Biochemist: The target is a bacterial HTH arsR-type domain-containing protein: MRLKHFNVSFGEQVFKALGDESRIRILNLLQKNKEMCISDIEQVLDFTQTKTSRHLIYLKNSGLVSFRRVDNWVYYFLRDETADLLNQVFNYLEKDDVLIKDQNTYLVLYSNRELAVNKLHNRKWVAAP

The starting minibinder is: NLLSDKLKKYAVLLVEYSVGEENLSENSAGEILVELAKEDDAPDDAEELKSWLAKIFGVDEASEETKKELADALDDLGKALAEIKAAR

Here is the predicted structure of the unmutated complex.
């Protein structure tokens, strides 16, 4: 296995960011689904706008996520620097009921065209895997 | 919420700029700033907080027009957050 390397200071930021259940749930969805609009994160996790925004700012400042703008929409995604580490983290968490339910909720909403990412990037029906 | 109503409006400008969110309440935006400023990585001094806010909200990478639009907000918020942190 090849992992990207980073210094102790950045590692501290990463581990601090992982020390929160809400942020772990956000990172899991981003790891599995590649990118999400902030409104999709709110809807899948049933978070308030305030809770979601606060955690995303924290994750961006910690170096774990970034975003891009497409028209009037903002999409969040995991930065490459920690992708291999987060893959391993979620392998250890793969049986967790909360994370499994979060991903299942995402897949149902995506299949029913309820998520912004589906409405903006793909107008055609996409069956859940 | 420890921020004045004026400063909460500034908080809305910063948070909405940073995350692309709309219709964020003034109280929610203020709460976000105060909670972020309480993190161990946040500085205590007003000038350092001003620079820190610009960094974490991505203002340093913005257009010169956007930097000018946000300059008063960053300065005032840096001072207010420093006072909030010092009162503890």
């Amino acid at each position: 296995m090849r992992l990207k390397h980073f210094n102790v200071s950045f590692g501290e930021q990463v581990f601090k960011a992982l020390g929160d259940e809400s942020r772990i749930r956000i990172l899991n969805l981003l790891q599995k689904n590649k990118e999400m609009c902030i409104s999709d994160i709110e809807q899948v996790l049933d978070f308030t706008q305030t809770k979601t925004s606060r955690h995303l700012i924290y994750l961006k400042n910690s170096g774990l996520v970034s975003f891009r703008r497409v028209d009037n929409w903002v999409y969040y995604f995991l930065r490459d620097e920690t992708a291999d580490l987060l893959n391993q983290v979620f392998n250890y968490l793969e049986k967790d009921d909360v994370l499994i339910k979060d991903q299942n909720t995402y897949l149902v909403l995506y299949s029913n065209r309820e998520l912004a990412v589906n409405k903006l990037h793909n107008r055609k029906w996409v069956a859940a895997p | 919420n420890l921020l004045s109503d004026k400063l909460k409006k500034y908080a809305v400008l910063l948070v909405e700029y940073s995350v692309g969110e709309e219709n964020l309440s003034e109280n929610s935006a203020g709460e976000i700033l105060v909670e972020l400023a309480k993190e161990d990585d946040a500085p205590d001094d007003a000038e350092e907080l001003k620079s820190w806010l610009a960094k974490i909200f991505g203002v340093d990478e913005a257009s010169e027009e956007t930097k000018k639009e946000l300059a008063d907000a960053l300065d005032d918020l840096g001072k207010a957050l420093a006072e909030i942190k010092a009162a503890r």

Structural biologist: Every structure and effect here is a computed prediction, with no binding measurements behind it.

Biochemist: The first step pairs V19Q with E22H. The binder's Val19, in helix 1, rests against target Ile57, while its loop residue Glu22 grazes target Gln49. Is binding up, down or flat?

Structural biologist: Down, by prediction. No reliable pose emerges. A polar glutamine may suit the greasy target Ile57 poorly, but either mutation could be responsible.

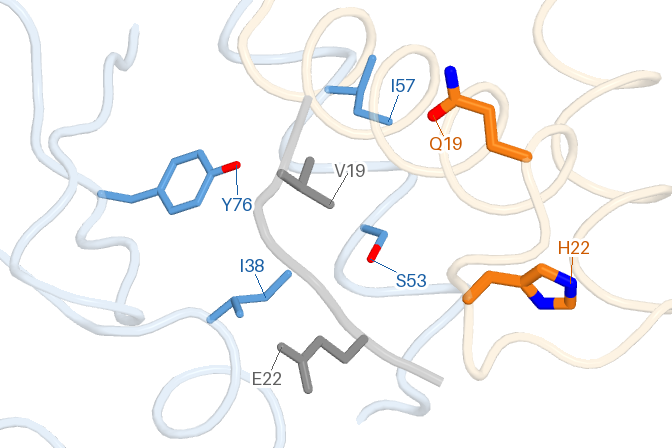
V19Q and E22H overlaid on the earlier pose near target Ile57 and Tyr76, with old side chains gray, new ones orange and target residues blue. Each close-up shows one of several predicted models, with close polar atoms joined by dashes; only those that persist from model to model count as bonds in the text.

Biochemist: Any binding penalty from E22D, which shortens that glutamate beside target Gln49?

Structural biologist: None is predicted, and no bonus either. Asp22 makes no lasting contact, so the original touch probably matters little.

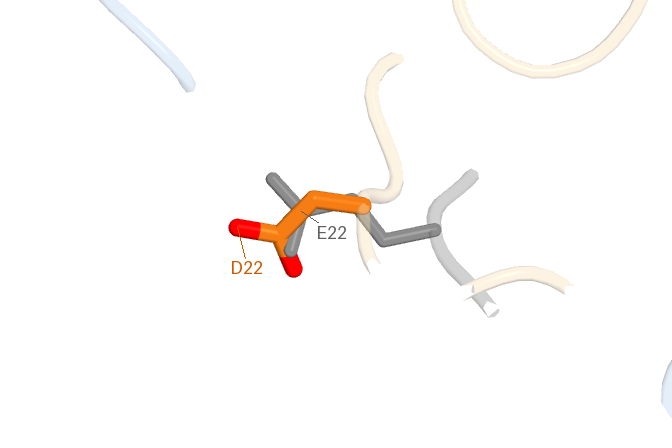
E22D, with no target residue near enough to draw.

Biochemist: How does V19F look for binding, replacing the valine against target Ile57?

Structural biologist: Poor; predicted binding deteriorates. The binder can't be placed confidently. Phenylalanine is still hydrophobic, so its rigid ring may simply be too bulky.

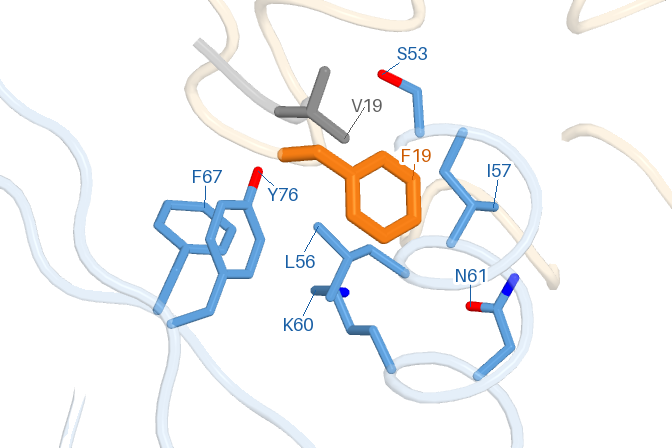
V19F among target Ser53, Leu56, Ile57 and Tyr76.

Biochemist: In binder helix 2, Ser28 hydrogen-bonds to target Thr50, which the binder's Glu31 also brushes. Does S28Y with E31Y strengthen the hold?

Structural biologist: No, modelled binding gets weaker. The pose is uncertain. Two large rings might crowd this spot, though neither can be blamed alone.

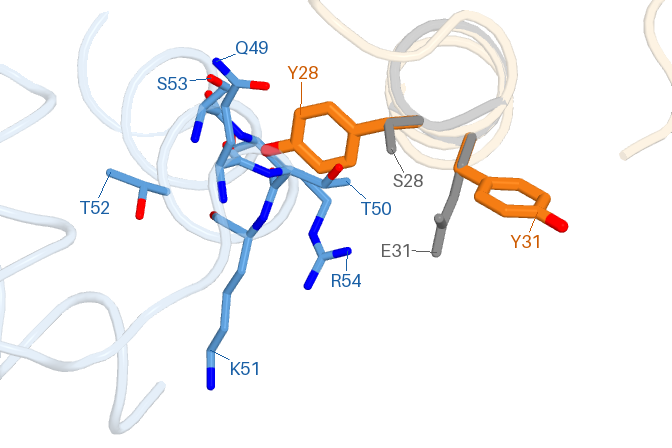
S28Y and E31Y overlaid on the earlier pose near target Gln49, Thr50 and Arg54.

Biochemist: E22Q removes the charge beside target Gln49. Binding up, down or flat?

Structural biologist: Flat, as computed. Gln22 still only skims that residue, suggesting the charge is dispensable.

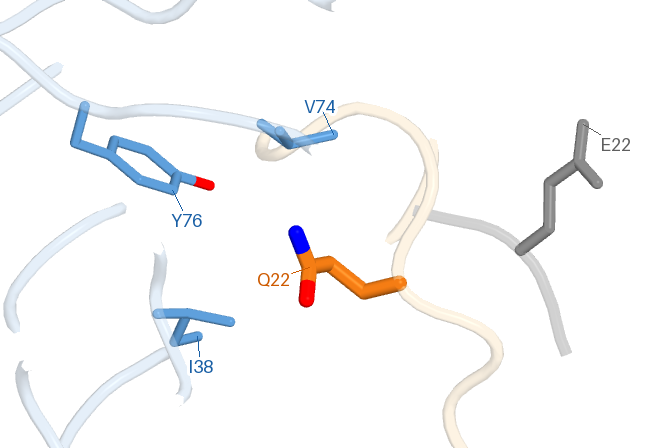
E22Q near target Ile38, Val74 and Tyr76, with the old binder overlaid on the new pose.

Biochemist: Any penalty from S28D, replacing the serine that bonds to target Thr50?

Structural biologist: Neither a penalty nor a bonus is expected. Asp28 leans against Thr50 instead, so that hydrogen bond seems replaceable.

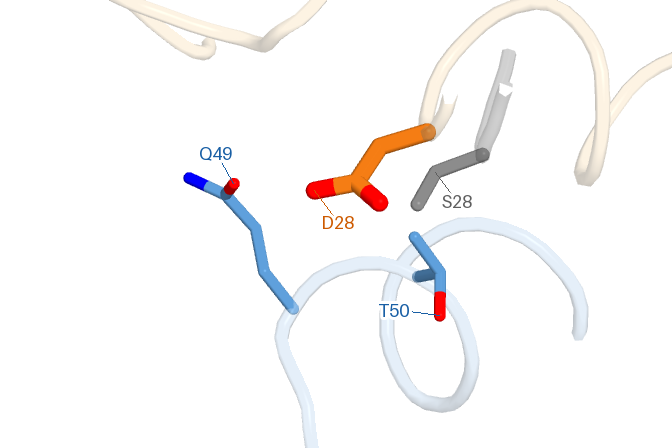
S28D beside target Gln49 and Thr50.

Biochemist: And how does S28R look, at the same serine by target Thr50?

Structural biologist: Poor; computed binding falls, and the starting design remains the current lead. There is no trustworthy pose to read, but a long, positive side chain may be unwelcome near target Lys51.

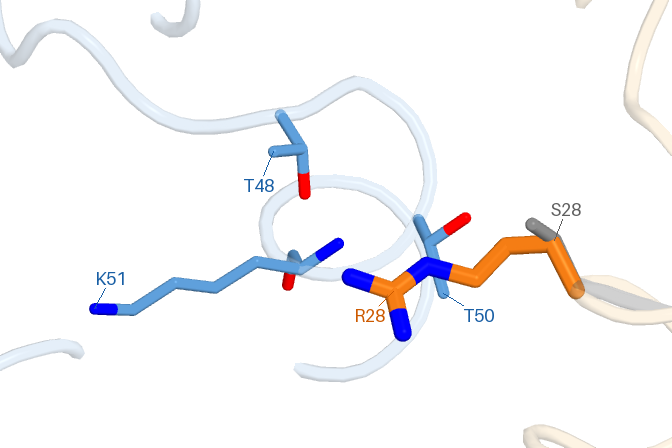
S28R overlaid on the earlier pose near target Thr48, Thr50 and Lys51.

Biochemist: Ile56, in binder helix 3, touches target Asn61 and has a backbone hydrogen bond with target Lys60. Does I56M strengthen binding?

Structural biologist: Yes, greatly, in the prediction, making this the current lead. Met56 lies against target Ile57, Tyr58 and Asn61. The binder's Glu39 gains a salt bridge to target Arg23, and its Asp41 packs against and hydrogen-bonds to target Tyr58. Flexible, unbranched methionine probably lets this whole patch settle closer.

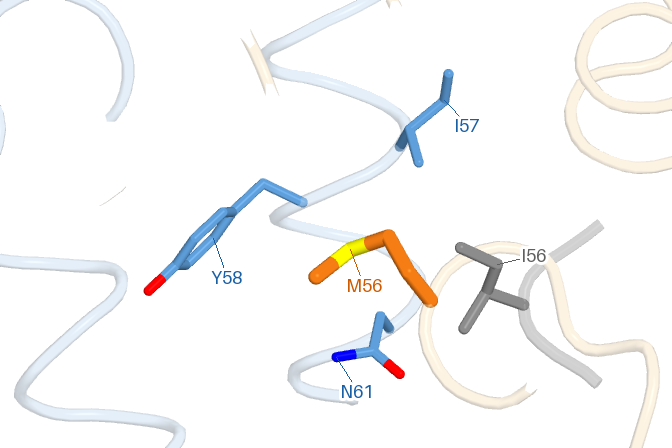
I56M with target Ile57, Tyr58 and Asn61.

Biochemist: The binder's loop residue Glu39 now bridges to target Arg23 and Arg54 and rests on Tyr58. Up, down or flat after E39D?

Structural biologist: Sharply down, as modelled. Asp39 loses both salt bridges and scarcely reaches Tyr58. Binder Val15 and Asp41 also lose their packing against target Ile57 and Tyr58, respectively. The charge is unchanged, so reach is the likely issue.

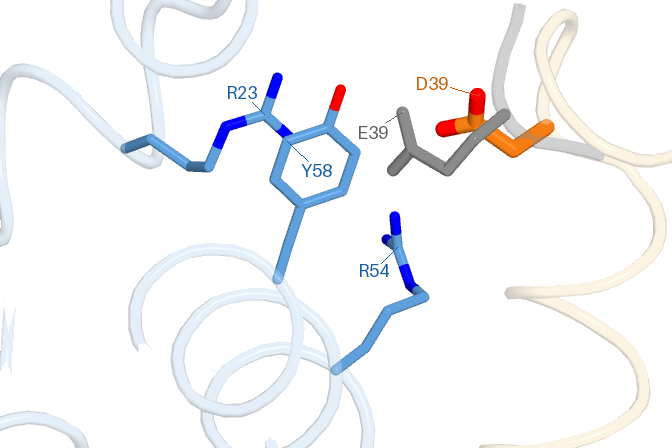
E39D with target Arg23, Arg54 and Tyr58.

Biochemist: Any penalty from M56N, replacing the methionine across target Ile57, Tyr58 and Asn61?

Structural biologist: Yes, a predicted penalty. Asn56 hydrogen-bonds to Asn61 but leaves the other two, and binder Glu39 loses its bridge to target Arg23. Polar bonds apparently can't replace the longer side chain's hydrophobic coverage.

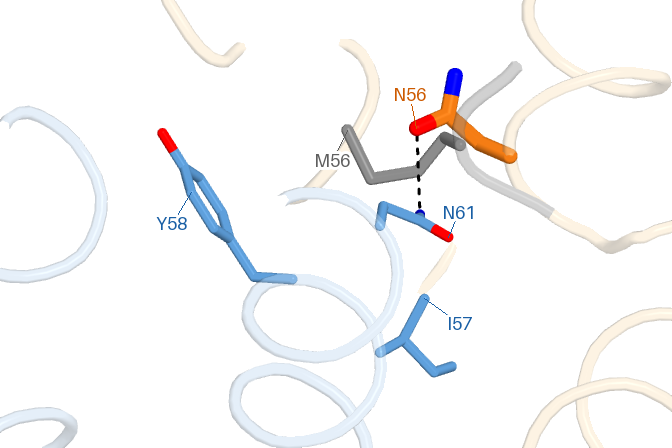
M56N with target Ile57, Tyr58 and Asn61.

Biochemist: In the binder's loop, Gly20 has a backbone hydrogen bond with target Arg69, and Glu21 sits against target Ile38. How does G20M with E21I look?

Structural biologist: Very poor; predicted binding deteriorates badly. Met20 meets target Phe67 and Arg69 without the hydrogen bond, Ile21 merely grazes target Gln49 and Ser53, and the pose shifts. The loop may help position the binder, but the two effects can't be separated.

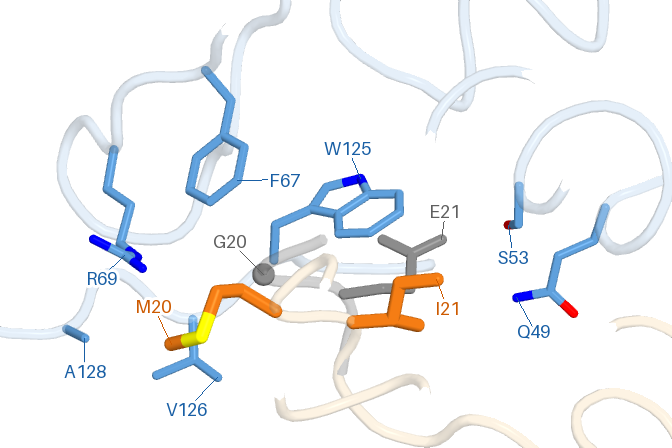
G20M and E21I with target Gln49, Ser53, Phe67 and Arg69.

Biochemist: Glu35, in binder helix 2, lies against target Arg54. Does E35Q tighten the hold?

Structural biologist: No, binding is expected to weaken. Gln35 keeps the contact, but binder Met56 slips off target Tyr58. Losing the negative charge beside an arginine is a plausible cause.

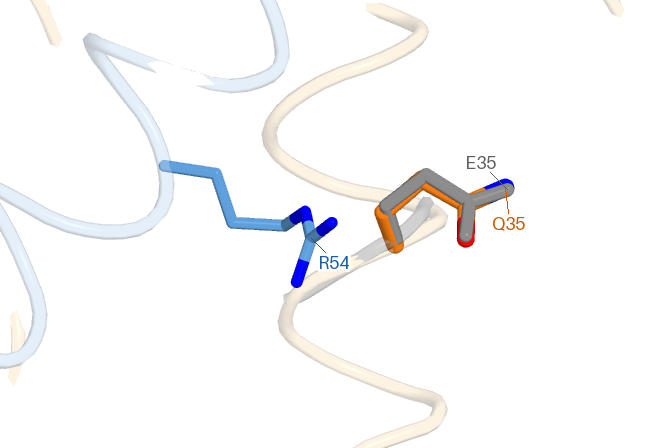
E35Q beside target Arg54.

Biochemist: In the current lead, Ser28 only brushes target Gln49 and Thr50. Up, down or flat after S28E?

Structural biologist: Predicted flat. Glu28 settles against Thr50, while binder Val15 loses touch with target Ile57. As with aspartate, an acid seems tolerated without adding much.

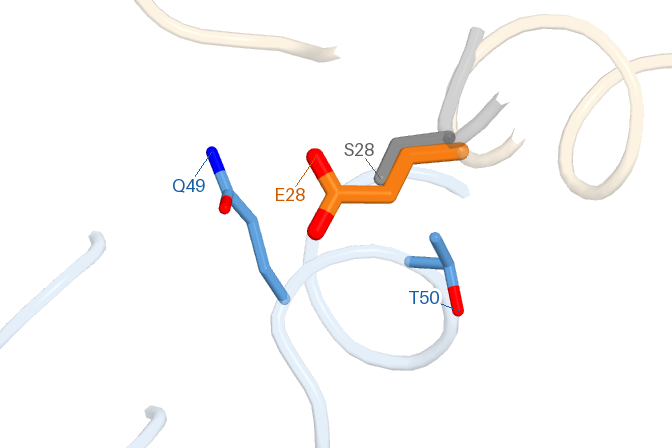
S28E beside target Gln49 and Thr50.

Biochemist: Binder Val19 touches target Ile57 and has a backbone hydrogen bond with target Tyr76; binder Gly20 has one with target Arg69. Any penalty from V19L with G20I?

Structural biologist: None; it's a predicted bonus, and both join the current lead. Leu19 only skims Tyr76, Ile20 rests on target Phe67, and binder Lys55 gains a hydrogen bond to target Asn61. Added hydrophobic contact may help, though neither mutation earns the credit alone.

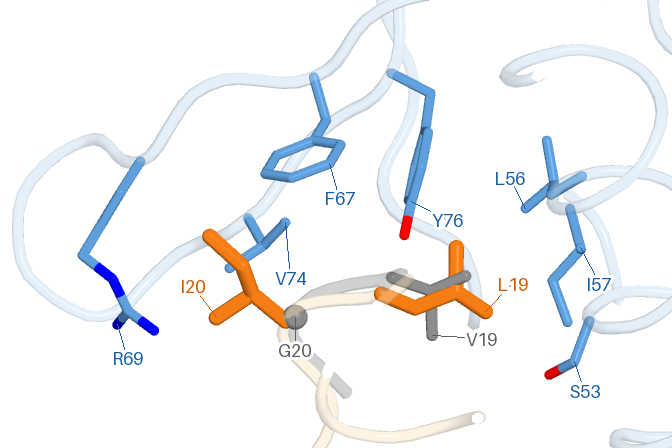
V19L and G20I with target Ile57, Phe67, Arg69 and Tyr76.

Biochemist: Val15, in binder helix 1, now has no consistent target contact. How does V15F look?

Structural biologist: Very poor; modelled binding drops steeply. Phe15 reaches target Ile57, and some other contacts appear, but binder Glu39 loses its bridge to target Arg23. The binder's Asp41 and Lys55 also lose interactions with target Lys16 and Gln13, respectively. The ring may wedge these partners apart.

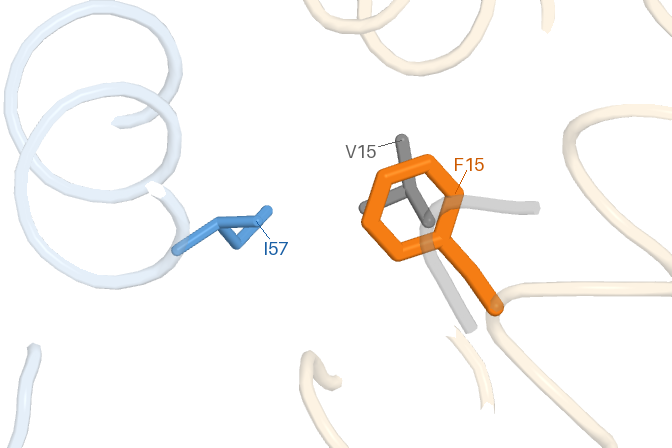
V15F beside target Ile57.

Biochemist: The binder's loop residue Leu24 hardly reaches target Gln49. Does L24Y strengthen binding?

Structural biologist: Yes, predicted binding strengthens, and the mutation is kept. Tyr24 nestles against target Gln49 and Ser53, hydrogen-bonding to the serine. Binder Leu19 gains contact with target Leu56 and a backbone hydrogen bond with target Tyr76, while binder Ser18 gains one with target Lys60. A ring with a polar tip probably suits this polar patch and steadies the loop.

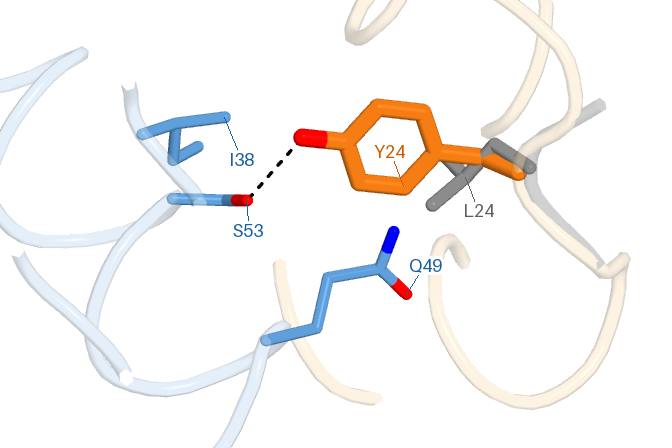
L24Y with target Ile38, Gln49 and Ser53.

Biochemist: Which design ranks best overall?

Structural biologist: The one carrying V19L, G20I, L24Y and I56M, predicted to bind far better than the start, with a confidently modelled interface: NLLSDKLKKYAVLLVEYSLIEENYSENSAGEILVELAKEDDAPDDAEELKSWLAKMFGVDEASEETKKELADALDDLGKALAEIKAAR

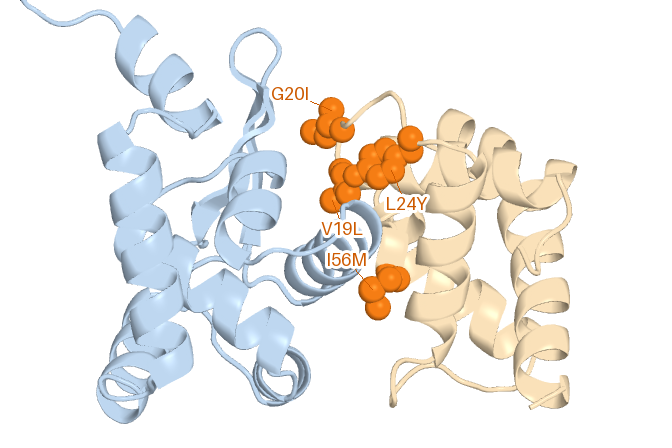
The final complex, with the target pale blue, the binder pale orange and side chains differing from the start as orange spheres.

Biochemist: So what does this target want from a binder?

Structural biologist: The predictions favor hydrophobic cover for target Ile57, supplied by binder Leu19, Leu36, Met56 and Phe57, with flexible methionine preferred at 56. Alongside, they favor acids: binder Glu35 against target Arg54, and binder Glu39 long enough to bridge target Arg23 and Arg54. They also favor pairing binder Leu19 with Ile20, which covers target Phe67, and a tyrosine at 24 to bond with target Ser53.

Binder position 22 tolerates aspartate or glutamine, and 28 accepts either acid. The predictions disfavor phenylalanine at 15 or 19, arginine at 28, neutralizing 35, shortening 39, a short polar residue at 56, and methionine at 20 combined with isoleucine at 21.